# Side-chain changes in a nanobody directed at a CENP-V/GFA domain protein

The target is a CENP-V/GFA domain-containing protein from Rhodospirillales.

Target sequence: MSEGFLTGRCACGAFRYCFDPTGAVTDYCHCETCRRWSGAPVTAWAQVPRDRFEILAGTTKTFRSSPAAERHFCPECGSPVYMSGGDTIGIMLGTVDDASGLSPTAHGFETARLAWLHIEDGLPRWPKAPPYDEK

Starting nanobody, numbered sequentially: QVQLQESGGGLVQPGGSLRLSCAASGSDISSKAVGWYRQAPGKQREQVATIATFGVAFYADSVKGRFTISRDNAKNTVYLQMNSLKPEDTAVYYCNARPSGDPSGRGGSWGQGTQVTVSS

Predicted complex (target, then binder):
Amino acid sequence: MSEGFLTGRCACGAFRYCFDPTGAVTDYCHCETCRRWSGAPVTAWAQVPRDRFEILAGTTKTFRSSPAAERHFCPECGSPVYMSGGDTIGIMLGTVDDASGLSPTAHGFETARLAWLHIEDGLPRWPKAPPYDEK
Amino acid sequence: QVQLQESGGGLVQPGGSLRLSCAASGSDISSKAVGWYRQAPGKQREQVATIATFGVAFYADSVKGRFTISRDNAKNTVYLQMNSLKPEDTAVYYCNARPSGDPSGRGGSWGQGTQVTVSS
């Protein structure tokens, strides 16, 4: 077992990755793009520098959702797995094998939250992206 | 630009062992994820094992428990220890090295391959 690193995969296992979670920024995203892309009412993410993320097996297909963001999914099973942009990788927490230490610290895009979705956690809620430089 | 050279292949009886080496030159392997792949005649190249720059390893189900990938950054070399070899392991084995943080999941530098034959 590798020390201090986490692994993850798509639903079918064809795509596999590992990453260093040290200093990961974790949040919920309620935005419409994340909801439509995942099919889930909310998504949760861990953001790490690009050089802390490595692909172990497989490849992804991509969807460029904005000029700054490219969403990656498994071409075999369709699982959304991560987003790349600039120097960061946003990992879909639902694809991490053991995400127990990666609880979200804030809610982004709260104004787009589905009204019936209640997460009573006391965390900060931002109308747009959380301020990532405050960790 | 890294250049890779595989060695250690050969003819071995079923149940035997071989140790493959992937020696790198031109740049440090320490900054690269390295994978072993194999291709049997008439089949697609398949991944066998990968070792990340920070030591996490992946193994295909067909070799798990029998093969071990390791790296020696001081020798700029990655190894594949293959135990309990079966005729189905017969193939040309290739190593591939690519930079960490590469979002494509493809590419990198390939070696020229080493033949492994498992036969009575």

All structures are computed, and whether a change strengthens, weakens or preserves binding is predicted rather than measured.

Candidate 1. With proline in place of Ala33, threonine in place of Phe58 and arginine in place of Ser104, the binder is estimated to bind far more weakly than its parent, the starting design. No reliable complex emerges. Ala33 (CDR1) and Ser104 (CDR3) only graze the target, whereas Phe58 (CDR2) rests on target Arg16, Leu56 and Ala57. Losing that ring is a plausible but unisolated cause.

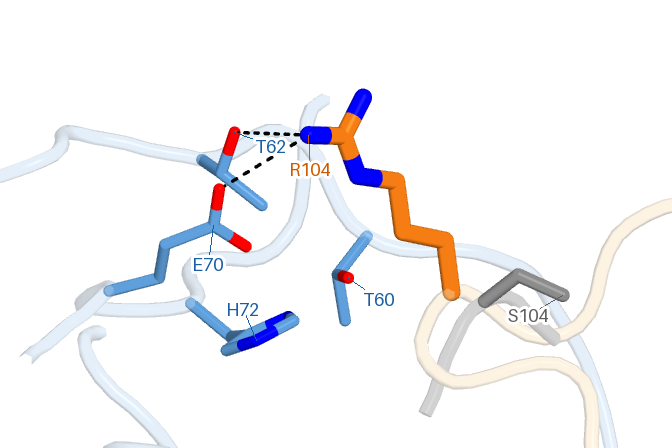
Arginine in place of Ser104 near target Thr60, Thr62, Glu70 and His72, with the old side chain gray, the new one orange and target residues blue. These views use one predicted model apiece and draw its polar contacts as dashes; some don't hold up in repeat predictions, and the text doesn't count them.

Candidate 2. With aspartate in place of Phe54, the binder is predicted to hold the target much less firmly. The parent's CDR2 ring lies against target Phe5, Cys18 and Glu54, while the candidate has no dependable pose. A short carboxylate probably suits neither the nonpolar patch nor the neighboring acid.

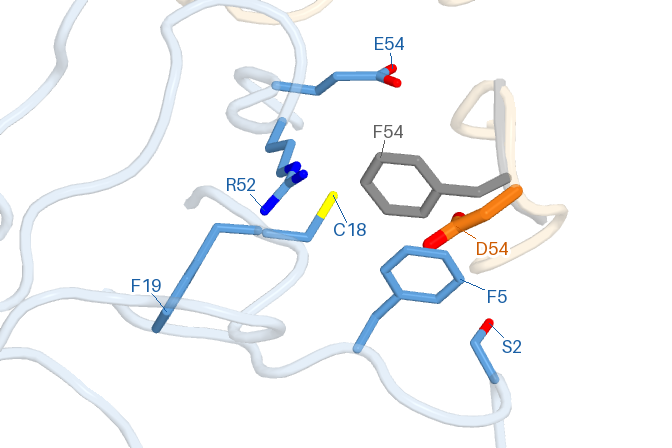
Aspartate in place of Phe54, overlaid on the parent's pose, with target Phe5, Cys18, Phe19 and Glu54.

Candidate 3. In the presence of histidine in place of Ala33, lysine in place of Thr53 and threonine in place of Gly105, modelled binding appears diminished. His33 gains a hydrogen bond to the backbone of target Ile55, and Thr105 makes no lasting contact. In CDR2, Lys53 reaches the backbone of target Asp51 but gives up threonine's side-chain bond and packing with target Glu54. Binder Thr50 also loses target Leu56, suggesting that CDR2 sits less snugly.

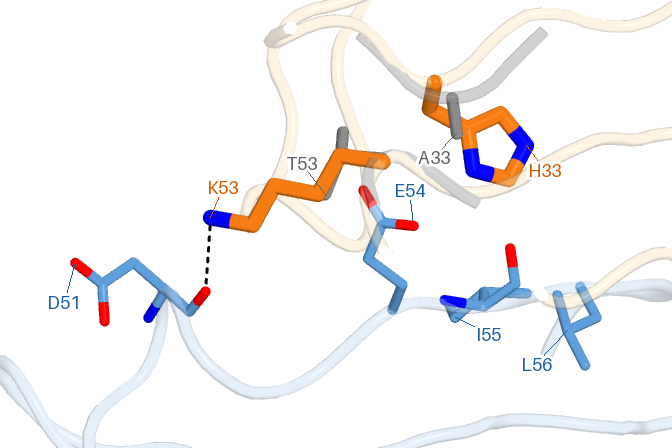
Lysine in place of Thr53 and histidine in place of Ala33, with target Asp51, Glu54, Ile55 and Leu56.

Candidate 4. Alanine in place of Gly105 seems not to matter for predicted binding. The glycine's glancing contact with target Ile55 disappears, and binder Pro103 settles against that residue instead. The starting design remains the parent.

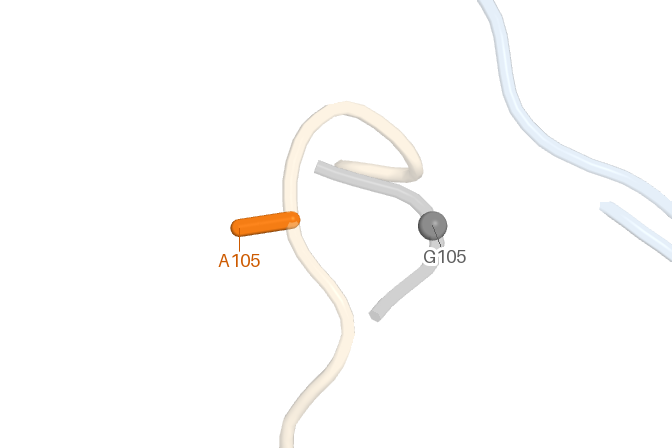
Alanine in place of Gly105, with the parent overlaid on the new pose and no target residue near enough to draw.

Candidate 5. The binder bearing isoleucine in place of Ala52, alanine in place of Val56 and isoleucine in place of Arg106 is expected to engage the target far less tightly than the parent does. Its pose is unresolved. In the parent, Val56 covers target Phe5 and Cys18, Ala52 sits close to target Cys18, Glu54 and Leu56, and Arg106 just brushes target Thr59. Lost packing at 56 or crowding at 52 could be responsible.

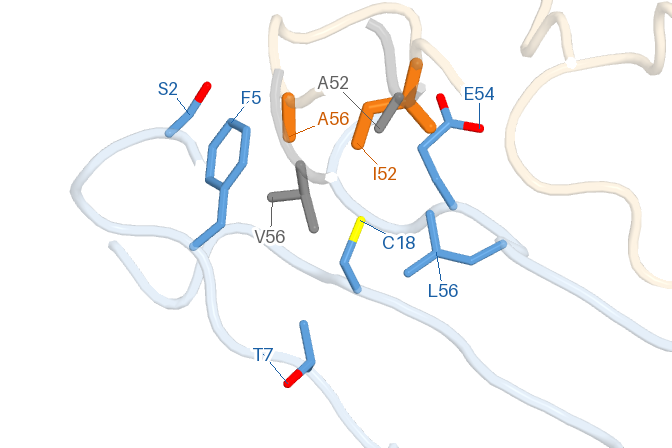
Alanine in place of Val56 and isoleucine in place of Ala52, with target Phe5, Cys18, Glu54 and Leu56.

Candidate 6. If valine goes in place of Ala57, glutamine in place of Arg98 and proline in place of Gly105, the parent is predicted to remain the better binder. Gln98 lacks the arginine's hydrogen bond to the backbone of target Ile55, while Val57 and Pro105 make no sustained contact. Binder Pro103 also leaves target Arg50 and Tyr82, so CDR3 seems to loosen.

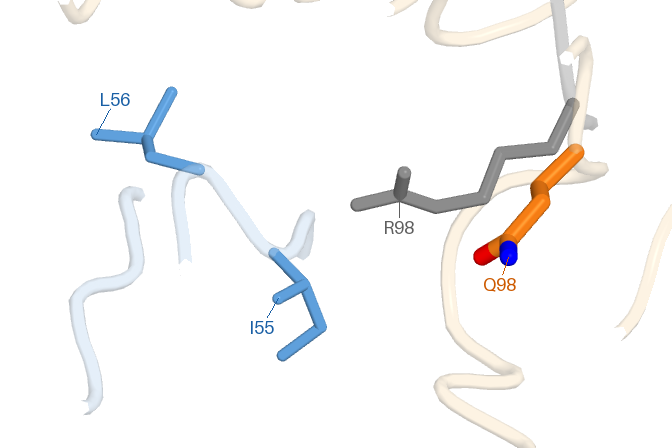
Glutamine in place of Arg98, with target Ile55 and Leu56.

Candidate 7. The model estimates that glutamate in place of Ser100 diminishes binding. The serine in CDR3 packs against target Glu54, but the glutamate finds no stable partner, and binder Pro103 slips off target Arg50. Repulsion from target Glu54 and nearby Asp51 is a likely reason.

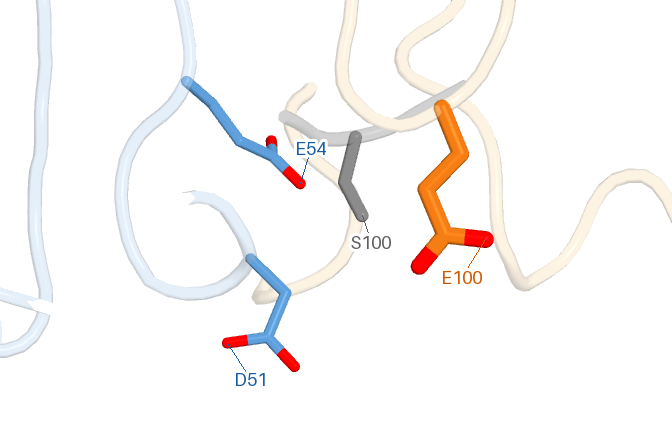
Glutamate in place of Ser100, with target Asp51 and Glu54.

Candidate 8. With threonine in place of Ala33, tryptophan in place of Phe58 and proline in place of Ser100, the binder is predicted to hold the target more firmly. The Thr33 hydroxyl adds a hydrogen bond to target Glu54, and Trp58 covers the same target residues as the phenylalanine. Pro100 keeps the packing on target Glu54 and adds a backbone bond with target Ile55. Their separate contributions are unknown, and all three changes pass into the new parent.

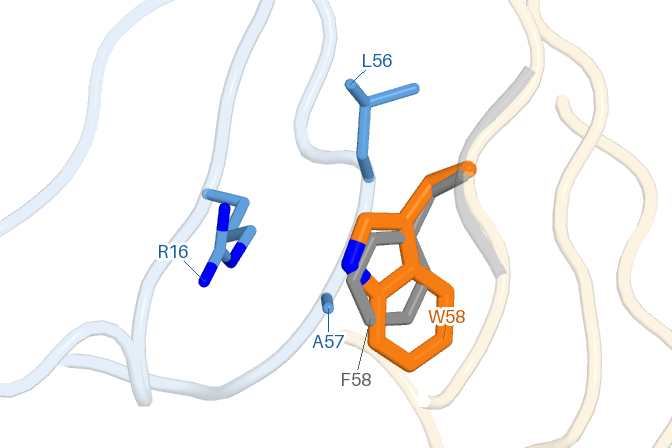
Tryptophan in place of Phe58, with target Arg16, Leu56 and Ala57.

Candidate 9. In the presence of lysine in place of Thr53, tyrosine in place of Phe54 and lysine in place of Pro103, computed binding appears reduced. Lys53 keeps only the backbone bond to target Glu54. Tyr54 retains target Phe5 but loses Cys18, Phe19 and Glu54, and Lys103 lacks proline's contact with target Thr59. New contacts elsewhere, including a salt bridge from binder Asp102 to target Arg50, apparently do not compensate.

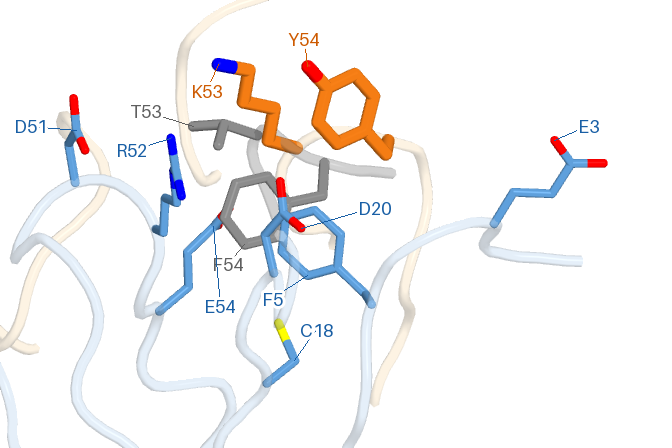
Tyrosine in place of Phe54 and lysine in place of Thr53, with target Phe5, Cys18, Asp51 and Glu54.

Candidate 10. Aspartate in place of Phe54, tyrosine in place of Pro100 and leucine in place of Pro103 together seem to hurt predicted binding severely. Tyr100 lies on target Asp51 and Glu54 without the backbone bond to Ile55, and Leu103 reaches target Arg50, Phe53 and Ile89. Asp54 packs and hydrogen-bonds with target Phe5 but abandons the rest of the patch. Given candidate 2, it is the leading suspect.

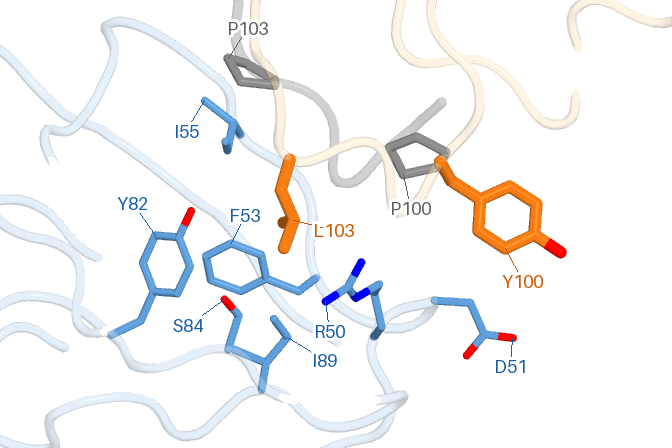
Leucine in place of Pro103 and tyrosine in place of Pro100, with the parent overlaid on the new pose, near target Arg50, Asp51, Phe53 and Ile89.

Candidate 11. The binder bearing histidine in place of Thr53 is expected to engage the target less tightly than the parent does. Histidine keeps the same kinds of contact with target Glu54, and binder Gly101 gains bonds to target Arg50 and Phe53. The contacts therefore do not explain the decline.

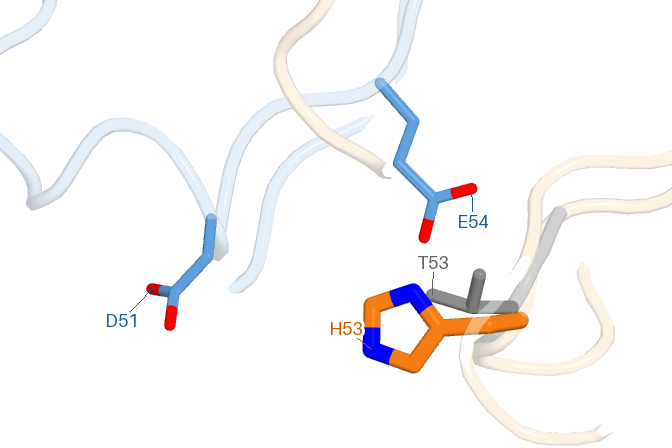
Histidine in place of Thr53, with target Asp51 and Glu54.

Candidate 12. If glycine goes in place of Pro100, the candidate is predicted to roughly match the parent. Glycine only skims target Glu54 and loses the backbone bond with target Ile55. New contacts from binder Val56 to target Leu56, and from binder Arg106 to target Thr59 and Thr60, may offset this. Proline is retained.

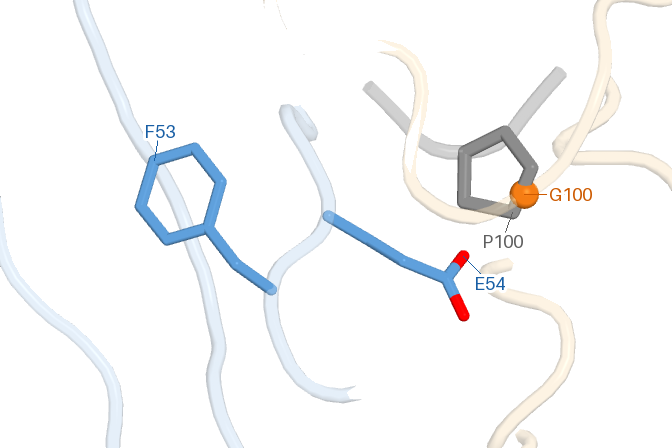
Glycine in place of Pro100, with target Phe53 and Glu54.

Candidate 13. The model estimates that tyrosine in place of Trp58 leaves binding essentially unchanged. Both rings rest on target Arg16, Leu56 and Ala57, suggesting that either aromatic face serves. Tryptophan stays.

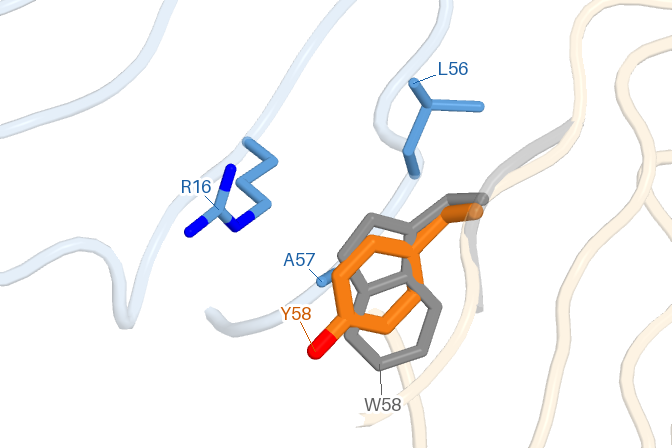
Tyrosine in place of Trp58, with target Arg16, Leu56 and Ala57.

Candidate 14. With threonine in place of Pro103, the binder is predicted to hold the target more firmly. Whereas proline lies on target Thr59, threonine hydrogen-bonds to target Arg50 and packs against target Phe53 and Tyr82. The backbone of binder Gly101 also bonds to target Arg50 and Phe53. A small side chain with both hydroxyl and methyl groups plausibly suits this charged and aromatic site. This candidate becomes the parent.

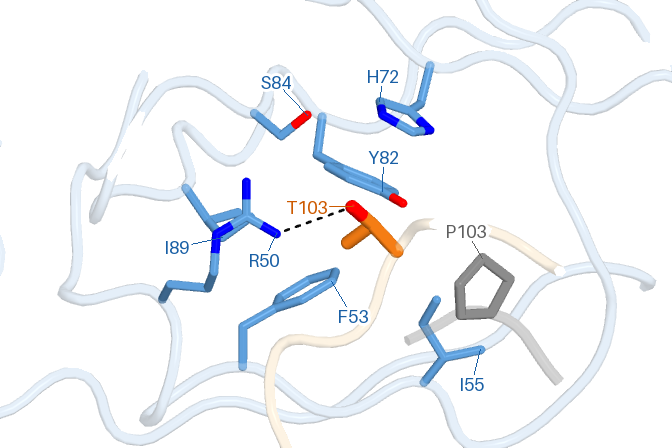
Threonine in place of Pro103, with the parent overlaid on the new pose, near target Arg50, Phe53 and Tyr82.

Candidate 15. In the presence of isoleucine in place of Thr33, arginine in place of Thr53 and glutamine in place of Trp58, modelled binding appears greatly diminished. Ile33 touches target Glu54 but cannot hydrogen-bond to it. Gln58 contacts target Arg16 and Leu56 but not Ala57, and binder Gln47 loses its bond to the backbone of target Gly58. Arg53 forms a salt bridge with target Glu54, which does not rescue the combination.

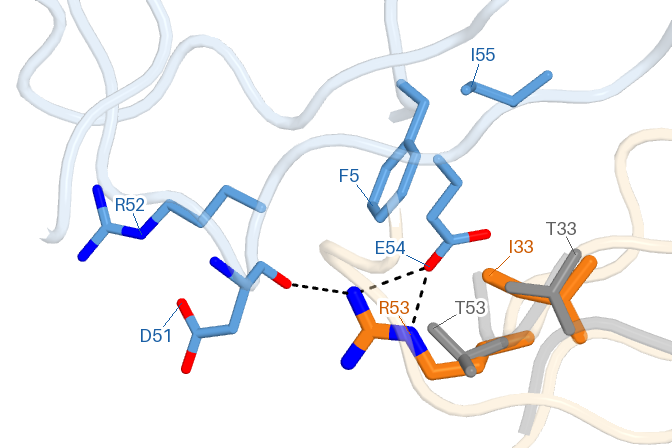
Arginine in place of Thr53 and isoleucine in place of Thr33, with target Asp51, Glu54 and Ile55.

Candidate 16. Tryptophan in place of Thr53, threonine in place of Trp58 and arginine in place of Gly101 together seem to hurt predicted binding badly. No credible pose is found. The changes add bulk where the parent closely approaches target Glu54, Arg50 and Phe53, and remove the ring over target Leu56 and Ala57. Any of them could contribute.

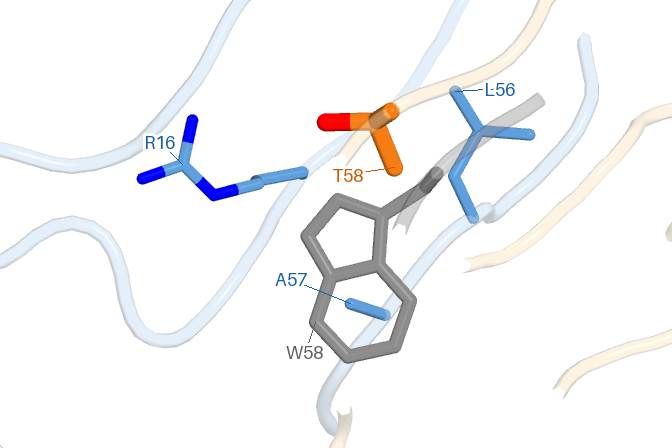
Threonine in place of Trp58, with target Arg16, Leu56 and Ala57.

Candidate 17. The binder bearing tyrosine in place of Asp102 is expected to engage the target about as tightly as the parent does. The aspartate only grazes target Ile55, whereas tyrosine packs on target Arg50, and binder Arg106 gains a salt bridge to target Glu70. Binder Thr103, however, trades its contacts with target Arg50 and Tyr82 for Ile55. Gains and losses apparently cancel, and aspartate is kept.

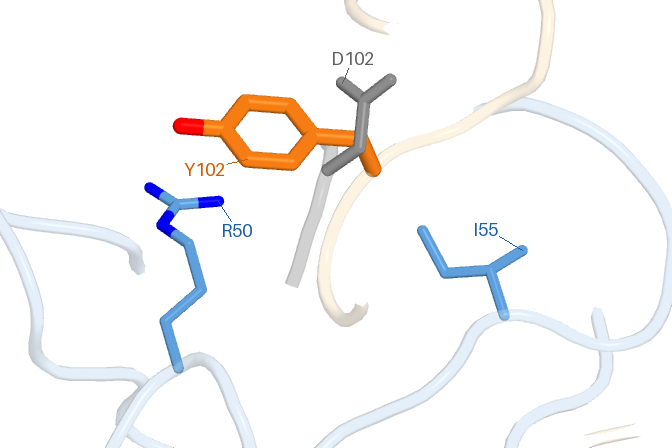
Tyrosine in place of Asp102, with target Arg50 and Ile55.

The best design overall is candidate 14, which differs from the start by Thr33, Trp58, Pro100 and Thr103. It has a confidently modelled interface and is predicted to bind far better than the starting nanobody.

Final sequence: QVQLQESGGGLVQPGGSLRLSCAASGSDISSKTVGWYRQAPGKQREQVATIATFGVAWYADSVKGRFTISRDNAKNTVYLQMNSLKPEDTAVYYCNARPPGDTSGRGGSWGQGTQVTVSS

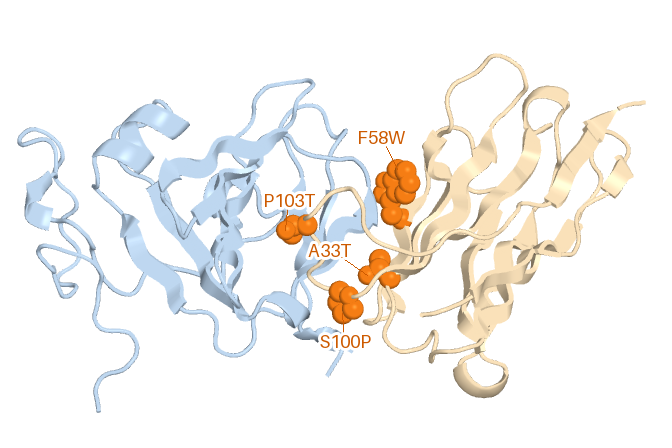
The final complex, with the target pale blue, the binder pale orange and the changed side chains as orange spheres.

The predictions favor a binder that follows the target strand from Phe53 to Ala57, bonding to its backbone through binder Gln47, Thr50, Arg98 and Gly101. Nonpolar CDR2 side chains cover the adjoining surface: Phe54 and Val56 over target Phe5 and Cys18, and an aromatic ring at 58, tryptophan or tyrosine alike, over target Leu56 and Ala57. Target Glu54 is best met by compact hydroxyl-bearing residues, Thr53 and probably Thr33. In CDR3, the predictions favor a small, uncharged residue at 100 and threonine at 103, facing target Arg50, Phe53 and Tyr82, while 102 and 105 tolerate some variation.

They disfavor acidic residues at binder positions 54 and 100, and histidine at 53. Other bulky residues at 53, nonaromatic residues at 58, and replacements of Ala52, Val56, Arg98 or Gly101 also appear risky, although these are seen only alongside other changes.